Reshaping a nanobody interface against a DUF4253 protein

The target, a DUF4253 domain-containing protein from Chitinophaga: MRNRKMGINDFFRRLFGAPSAISVLPANDLELANAVRFGPSVMQTIRRFTRAELCRLETERTVSGPGNTVVTEVYRPDALLFKADQQDAGAIIQALRTALAGQGYLVFLSEQNFGHLPDEIGILKSGDTFDILRCKGTDAINYGIDNESLVAAMKKWHAETPVEIVGAGHDWLEARFLARPDWDAMAEMVYKFCPDVVDQGTGSIAALAAEMRETGMLYLWWD

The starting binder, a 120-residue nanobody: QVQLVESGGGLVQPGGSLRLSCAASGFEFSESFLTWVRQAPGKGPEWIAVIWSDGDTERTDSTKGRFTISRDNAKNTLYLQMTSLKPEDTALYYCAKTLSRKMIGRIAYRGPGTQVTVSS

Predicted complex (target, then binder):
């Protein structure tokens, strides 16, 4: 096991040297924790895996304004954000999800940035995996799918085949299947809901089914 | 039926150059978004560069402009020209067909990779 892939402890020894001795949080971390209602023990856990600046997550939303106008607002959910190099982000996310298991915090990929900037990792206090989508305001407005409708669709699929949201942006999401569906039926449902993953992605519904089976992952995006 | 096969790796001295190739089949190459990814020992995968169907490219800043992606649609072949190689470039390099215009590092199909080792 240890020789092919680094274990979590070995990975973090490579990234950060010996296990972090940081037991005292910086004052800025404590102020931020109070603002987002995170416990100090959770902040200490986060600091075991990153020395990056912690920020409150900000999300832009398009909402209806007065008189049928469409306006953009900045929404600041009770969630934290920090940057990580793309070769490290996946392992950091997994380590944090393990360390925070059962404590009511969700850890997710918030942004990938095409390698021009580090990946962004989000942490949200919630026991509901779909709160990641609410937190990010994920939607496909140009396809007539607002955030509430997107969440409702995902919850309906979850009732048949459980999923876990592991990443989300403005117009994309990643989920892990927690159970095996009928892959062909799932691919048909995915295509109807999110045509771009086939039409601009896999090229066929059969290829989508094969991809989901091979990866155990659901990738939705609207262009 | 999608196949991607990389070649051109090997042992090279610091400051050297290599050109990696990726022979593709089983999909419409000219309309695809194609990428190079590397995985260094003990690290997760790192996206390096993408080339769009119209020939536009994007590349990670971590290689500081030393690597150039290109494609030859007539030969169904993707290339990575690597210059000024450094020991930290030592990794398994593989080409991939990306899943998404939004999530370039999320890969539908990849090849087995070709090893690049930069050592004195």
């Amino acid at each position: 096991m240890r020789n092919r892939k680094m274990g979590i402890n070995d990975f973090f020894r490579r990234l950060f040297g010996a296990p972090s001795a940081i037991s005292v949080l910086p004052a800025n971390d404590l102020e931020l924790a109070n603002a987002v209602r995170f416990g100090p023990s959770v902040m200490q856990t986060i600091r075991r895996f990153t020395r990056a600046e912690l920020c409150r997550l900000e999300t832009e939303r398009t909402v209806s304004g007065p008189g049928n106008t469409v306006v953009t607002e900045v929404y600041r959910p009770d969630a934290l954000l920090f940057k990580a190099d793309q070769q490290d982000a996946g392992a950091i996310i997994q380590a944090l999800r393990t360390a925070l298991a059962g404590q009511g915090y969700l850890v997710f990929l918030s942004e990938q940035n095409f390698g021009h900037l580090p990946d962004e990792i989000g942490i949200l206090k919630s026991g509901d995996t779909f709160d990641i989508l609410r937190c990010k305001g994920t939607d496909a407005i140009n396809y007539g799918i607002d955030n509430e409708s997107l969440v409702a669709a995902m919850k309906k699929w979850h009732a048949e085949t459980p999923v876990e949201i592991v990443g989300a942006g403005h117009d994309w999401l990643e989920a892990r299947f927690l159970a095996r569906p009928d892959w062909d039926a799932m691919a048909e449902m995915v295509y109807k809901f999110c045509p771009d993953v086939v039409d601009q992605g896999t090229g066929s519904i059969a290829a989508l089914a094969a991809e989901m089976r091979e990866t155990g992952m659901l990738y939705l995006w609207w262009d | 039926q999608v196949q991607l096969v990389e070649s051109g790796g090997g042992l090279v001295q610091p400051g050297g150059s290599l050109r990696l190739s990726c022979a593709a089949s089983g999909f419409e190459f000219s309309e695809s978004f194609l990428t190079w990814v590397r995985q260094a020992p003990g690290k997760g995968p790192e996206w390096i560069a993408v080339i769009w169907s119209d020939g536009d490219t994007e590349r990670t800043d971590s290689t500081k402009g030393r690597f150039t992606i290109s494609r030859d649609n007539a030969k169904n072949t993707l290339y990575l020209q690597m210059t000024s190689l450094k020991p930290e470039d030592t990794a398994l390099y593989y080409c991939a067909k990306t899943l998404s215009r939004k999530m370039i590092g999320r890969i539908a199909y990849r090849g087995p990779g070709t090893q690049v080792t930069v050592s004195s």

The site centred on target strands carrying W172, E174, Y219 and W221. Loops added F114, H116 and the acidic D171 and D223, while helices supplied D199 to T202, E211, E214 and T215. The nanobody laid CDR3 across the strands and met the F114 loop with CDR2 and framework residues as well. Numbering runs sequentially along each chain, without an antibody scheme.

All structures and outcomes here were computed, and none was confirmed by experiment. Each trial mutated the running best nanobody, and its mutations were carried forward only if the prediction improved.

Trial 1. R101->T and I104->V shortened two CDR3 side chains. R101 had rested on target W221 and formed a salt bridge with D223, while I104 lay against target F114. The pair made for a worse predicted binder. The variant could not be placed reliably, but smaller side chains may have covered those aromatic rings less well.

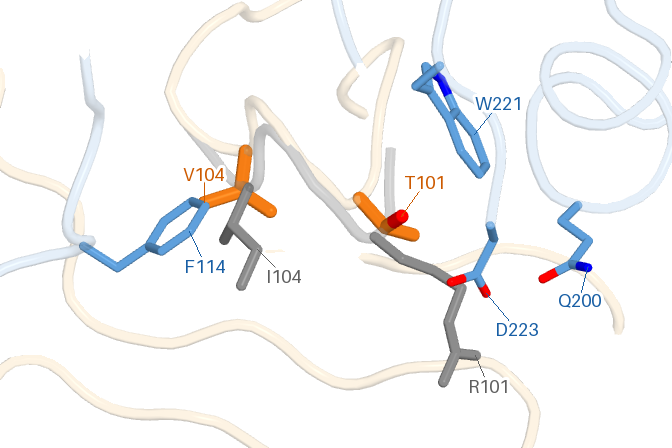
R101->T and I104->V near target F114, W221 and D223, with old side chains in gray, new ones in orange and target residues in blue. Here and below, any dashes link polar atoms that lie close in one sampled model; some don't hold up in repeat predictions, and the text doesn't count them.

Trial 2. K97->Y and S100->I added bulk to CDR3. K97 had grazed target G201 and T202, and S100 had hydrogen-bonded to target W221. Binding was expected to decrease relative to the running best. No dependable pose emerged, though a branched isoleucine may have been awkward beside the tryptophan.

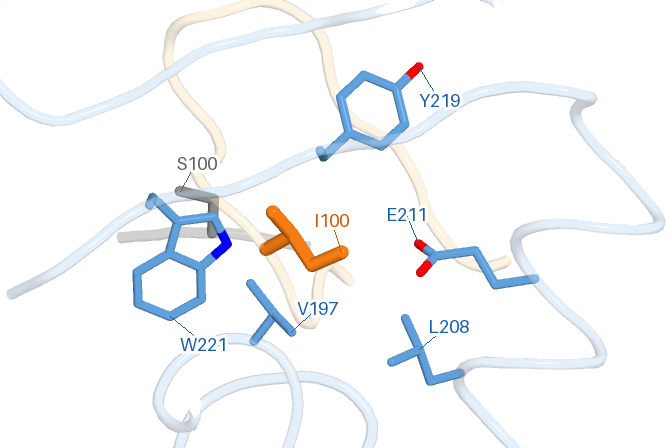
S100->I beside target E211, Y219 and W221.

Trial 3. E31->F changed a CDR1 residue with no steady target contact, and I104->P changed one that lay against target F114. This variant was predicted to bind far more tightly and became the running best. F31 now rested on target G203, P104 kept the F114 contact, and binder E58 also reached F114, although binder S100 eased away from target W221. Glycine leaves the backbone exposed for a flat ring to cover, which may explain the gain, but neither mutation was tested alone.

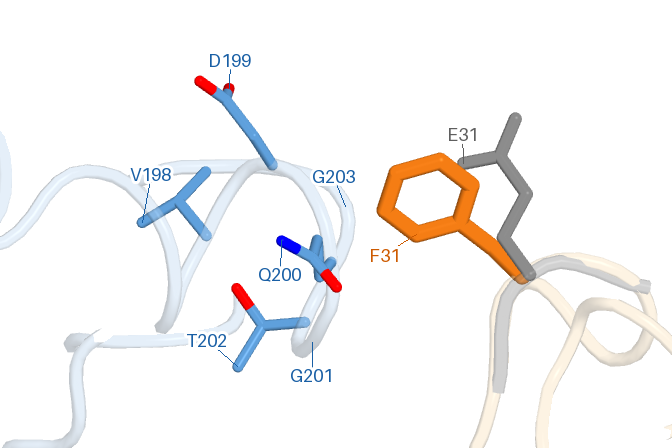
E31->F beside the target stretch from V198 to G203.

Trial 4. T98->V, S100->G and P104->I all fell in CDR3. T98 had no steady partner, S100 brushed target W221, and P104 sat on target F114. Binding was predicted to weaken. V98 stayed out of contact, G100 skimmed target Y219 and W221, and I104 kept F114 while adding a backbone hydrogen bond to target Q112. These contacts did not explain the decline, though glycine may have loosened the loop.

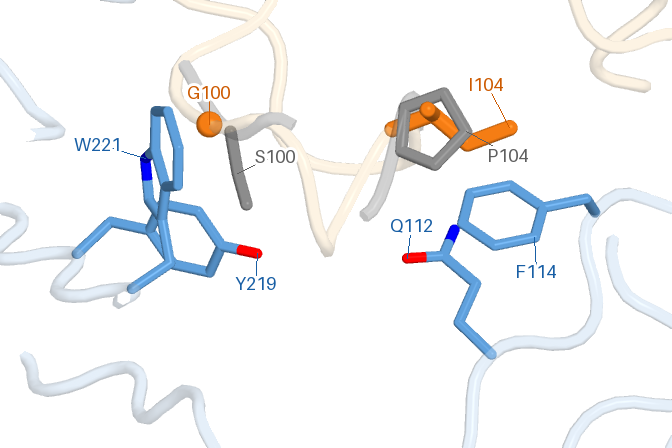
P104->I and S100->G with target Q112, F114, Y219 and W221.

Trial 5. L99->Y and S100->K enlarged neighbouring CDR3 residues. L99 had nestled against target E211 and Y219, with a backbone hydrogen bond to W221, which S100 touched lightly. The modelled interface was far worse than that of the running best. With no trustworthy pose to inspect, crowding around the target's aromatic residues was only a plausible cause.

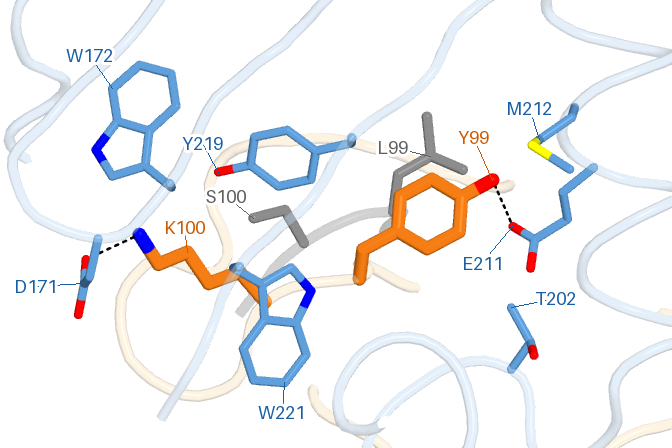
L99->Y and S100->K among target E211, Y219 and W221.

Trial 6. F31->N and F33->A in CDR1 came with S100->G. F31 had covered target G203, F33 had pressed on target Q200, G201 and W221, and S100 had brushed W221. The variant was predicted to bind much worse. N31 made only glancing contacts around target G201, A33 made no steady ones, and G100 still brushed W221. Binder W52 also lost target F114. Removing both rings probably cost CDR1 much of its grip.

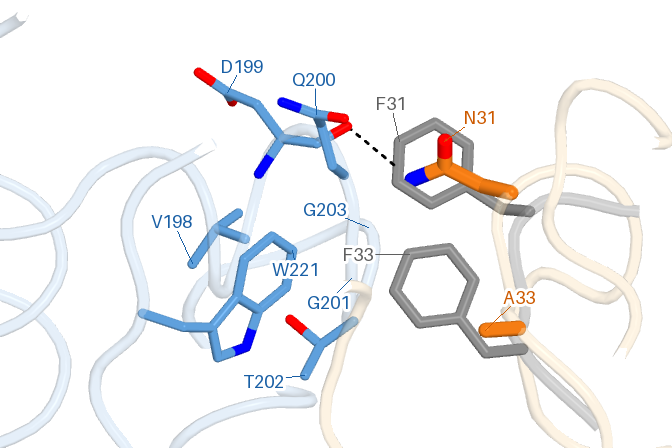
F31->N and F33->A with target Q200, G201, G203 and W221.

Trial 7. F33->A was paired with M103->H in CDR3. F33 had contacted target Q200, G201 and W221, while M103 lay across target L109, W172 and E174. Together they made for a far worse predicted binder, with no reliable pose. Sharing F33->A with the previous trial cast suspicion on the missing ring, without proving it responsible.

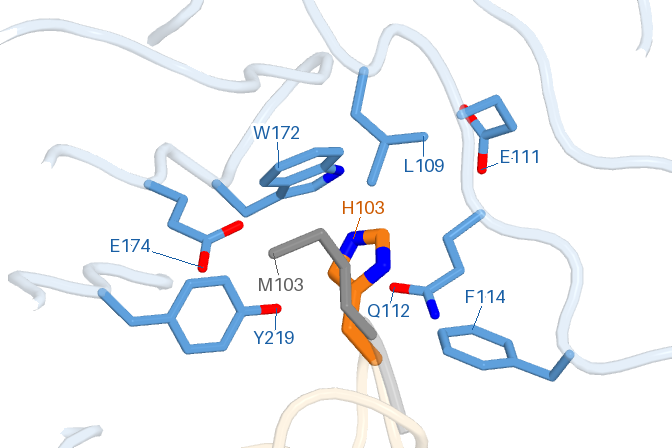
M103->H near target L109, W172, E174 and Y219.

Trial 8. P104->A and R106->K altered the later part of CDR3. P104 had sat on target F114, and R106 had leaned on target Y219 and E174, forming a salt bridge with the latter. Binding was expected to fall below that of the running best. Both replacements kept those contacts, but binder E58 stopped packing against target F114 and H116, suggesting a subtle shift in how the nanobody sat.

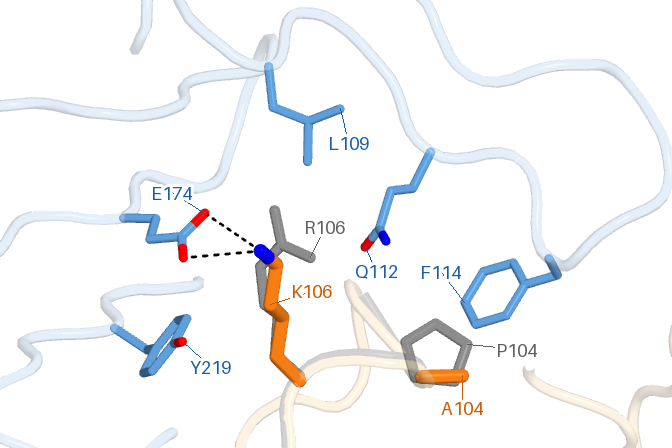
R106->K and P104->A with target F114, E174 and Y219.

Trial 9. F31->S, K102->D and Y109->F spanned CDR1 and CDR3. F31 had covered target G203, and Y109 had met target E211 and E214. K102 had lain against target W172 and W221 while forming salt bridges with D171 and D223. The variant was predicted to bind far more loosely and could not be positioned with confidence. Placing an acid between two target acids probably caused repulsion, though the other mutations may have contributed.

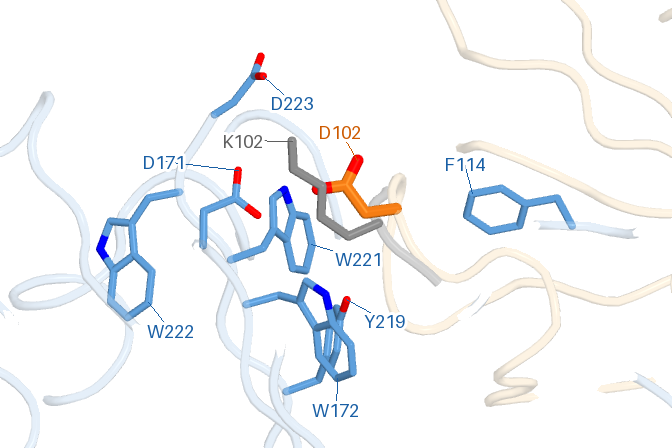
K102->D among target D171, W172, W221 and D223.

Trial 10. E28->T in CDR1 accompanied M103->H and P104->I. E28 had no steady target contact, M103 lay across target L109, W172 and E174, and P104 sat on target F114. The predicted effect was much stronger binding, and this became the running best. T28 remained out of contact. H103 packed against target W172 and Y219 and hydrogen-bonded to E174, while I104 kept F114 and added packing and a backbone hydrogen bond with target Q112. Elsewhere, gains included binder F31 reaching target T202 and binder S53 bonding to the target Q200 backbone, and losses included binder R101's salt bridge. Histidine's polar ring plausibly suited a patch both aromatic and acidic. Yet M103->H and P104->I had each appeared in a losing variant, so the accompanying mutations evidently mattered.

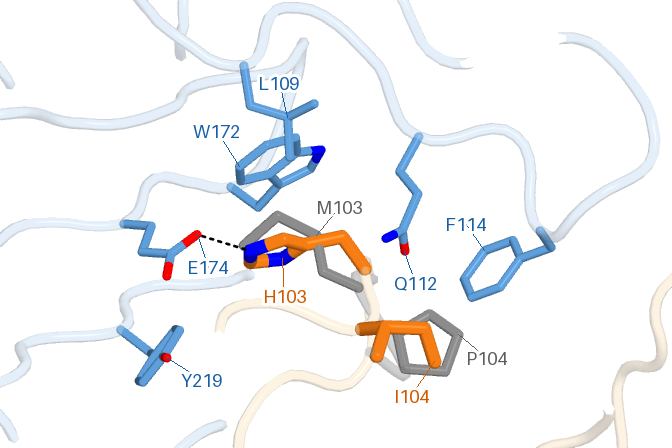
M103->H and P104->I with target Q112, F114, W172, E174 and Y219.

Trial 11. S32->K in CDR1 joined S100->G and A108->V in CDR3. S32 had grazed target G201, S100 had skimmed target Y219 and W221, and A108 had rested on target T215. The computed interface was far worse than that of the running best. K32 engaged target D199 to G201, V108 added target E211, and G100 changed little. However, binder F31, W52 and S53 lost their respective contacts with target G203, F114 and Q200, so the new contacts may have displaced more useful ones.

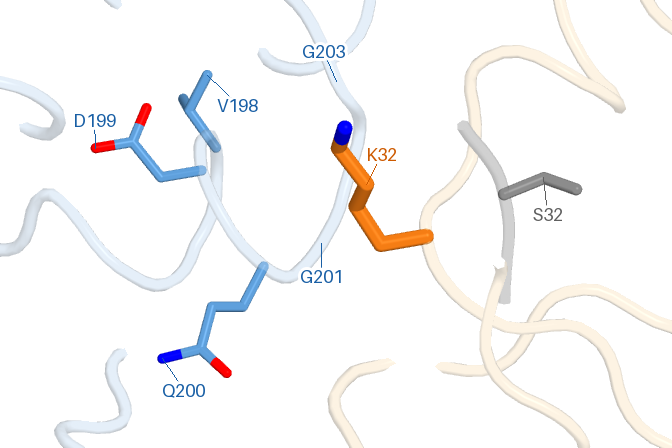
S32->K beside target D199, Q200, G201 and G203.

Trial 12. S100->G and H103->F both lay in CDR3. S100 had lightly touched target Y219 and W221, while H103 had met target W172 and Y219 and hydrogen-bonded to E174. This variant was expected to bind much worse, and its pose was uncertain. Phenylalanine kept a ring but could not supply that hydrogen bond, a likely cost alongside any flexibility from glycine.

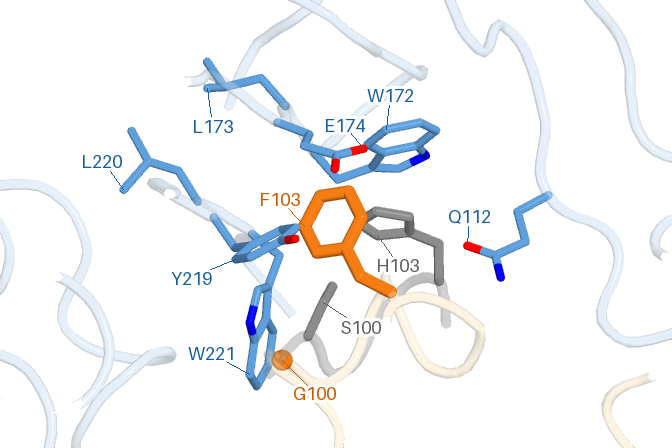
H103->F and S100->G near target W172, E174, Y219 and W221.

Trial 13. S32->D and Y109->F added a charge in CDR1 and removed a hydroxyl in CDR3. S32 had grazed target G201, and Y109 had lain against target E214 and T215, hydrogen-bonding to E214. The pair made for a far worse predicted binder. No reliable structure resulted, so either the missing hydroxyl or a new acid near target D199 could have been responsible.

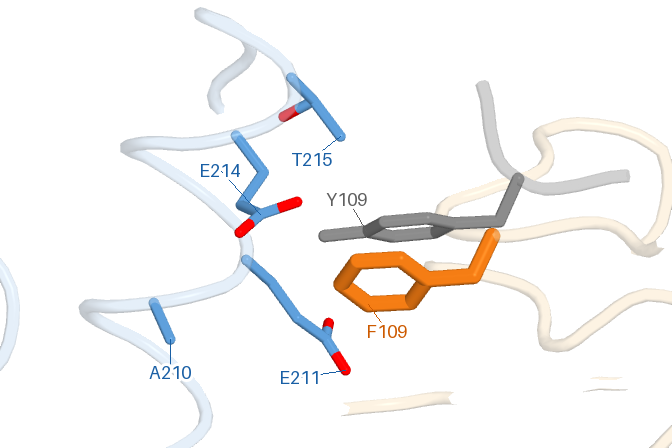
Y109->F beside target A210, E211, E214 and T215.

Trial 14. I104->L was combined with Y109->F. I104 had contacted target Q112 and F114, and Y109 had held target E214 and T215. Binding was expected to drop sharply relative to the running best. L104 kept F114 and the backbone bond to Q112 but no longer packed against Q112. F109 still touched E214 but lost both the hydrogen bond and T215, and binder R106 lost its backbone bond to target E174. The tyrosine hydroxyl again looked useful, although leucine's different shape may also have mattered.

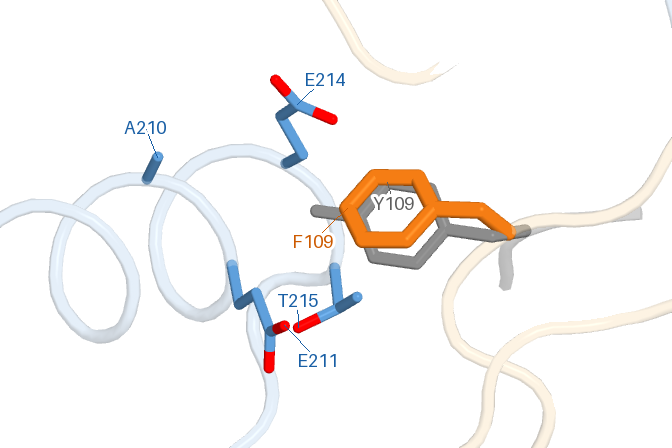
Y109->F with the target's helical residues E211, E214 and T215.

Trial 15. F31->K and H103->M replaced two rings with flexible chains. F31 had covered target T202 and G203, and H103 had engaged target W172, E174 and Y219. The variant was predicted to bind far more loosely, with no dependable pose. Methionine had been compatible with earlier poses, so lysine at 31 may have compounded the loss of histidine's hydrogen bond.

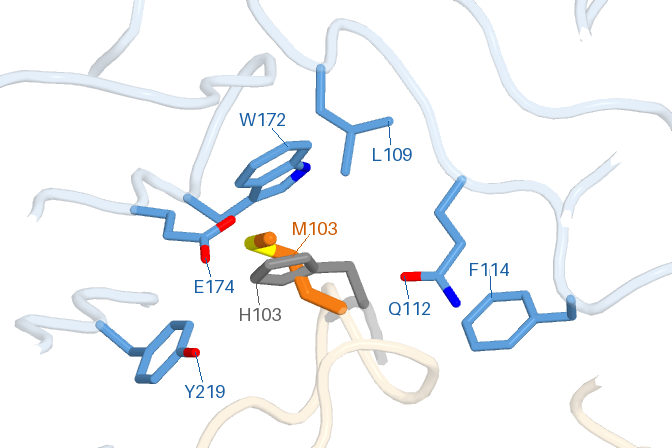
H103->M among target L109, W172, E174 and Y219.

Trial 16. K97->W and R106->L removed two positive charges from CDR3. K97 had formed a salt bridge with target E211, and R106 had made backbone hydrogen bonds with target E174 and Y219. Binding was predicted to be much weaker. The variant could not be placed reliably, but lost attraction to an acidic surface and tryptophan's bulk were both plausible causes.

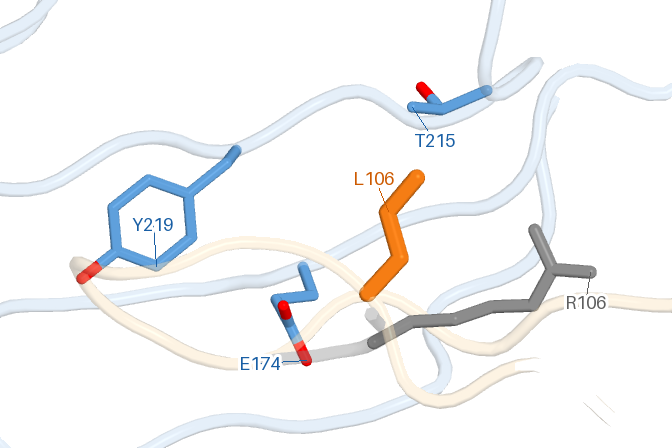
R106->L near target E174, T215 and Y219.

The overall best came from trial 10, with a confidently modelled interface and far better predicted binding than the start. It carried E28->T, E31->F and M103->H, with position 104 back at its original isoleucine.

Its sequence: QVQLVESGGGLVQPGGSLRLSCAASGFTFSFSFLTWVRQAPGKGPEWIAVIWSDGDTERTDSTKGRFTISRDNAKNTLYLQMTSLKPEDTALYYCAKTLSRKHIGRIAYRGPGTQVTVSS

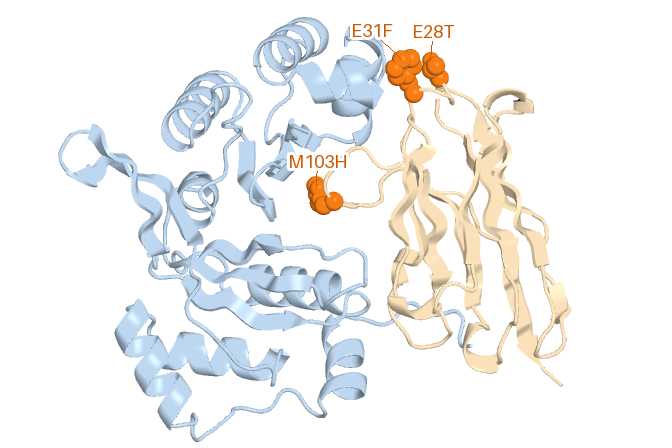
The whole final complex, with the target in pale blue, the binder in pale orange and side chains that differ from the start as orange spheres.

Because mutations always came in groups, what this target wants at any single position remains an inference. The predictions favored a CDR3 that answered both the aromatic and the acidic character of the site. That meant leucine at 99 against target Y219, lysine at 102 between target D171 and D223, and histidine at 103 bonding to target E174. Isoleucine at 104 covered target Q112 and F114, though proline also served in one improved design. Binder K97 paired with target E211, R106 lay by target E174 and Y219, and Y109 offered its hydroxyl to target E214.

Outside CDR3, the predictions favored phenylalanines at 31 and 33 over the target's Q200 to G203 stretch, while the unmutated binder residues W47, W52, E58 and D61 held the target's F114 to H116 loop. They disfavored variants that removed those CDR1 rings, put a charge at 32, stripped positive charge from CDR3, lost the Y109 hydroxyl, or replaced S100 with either glycine or something bulkier.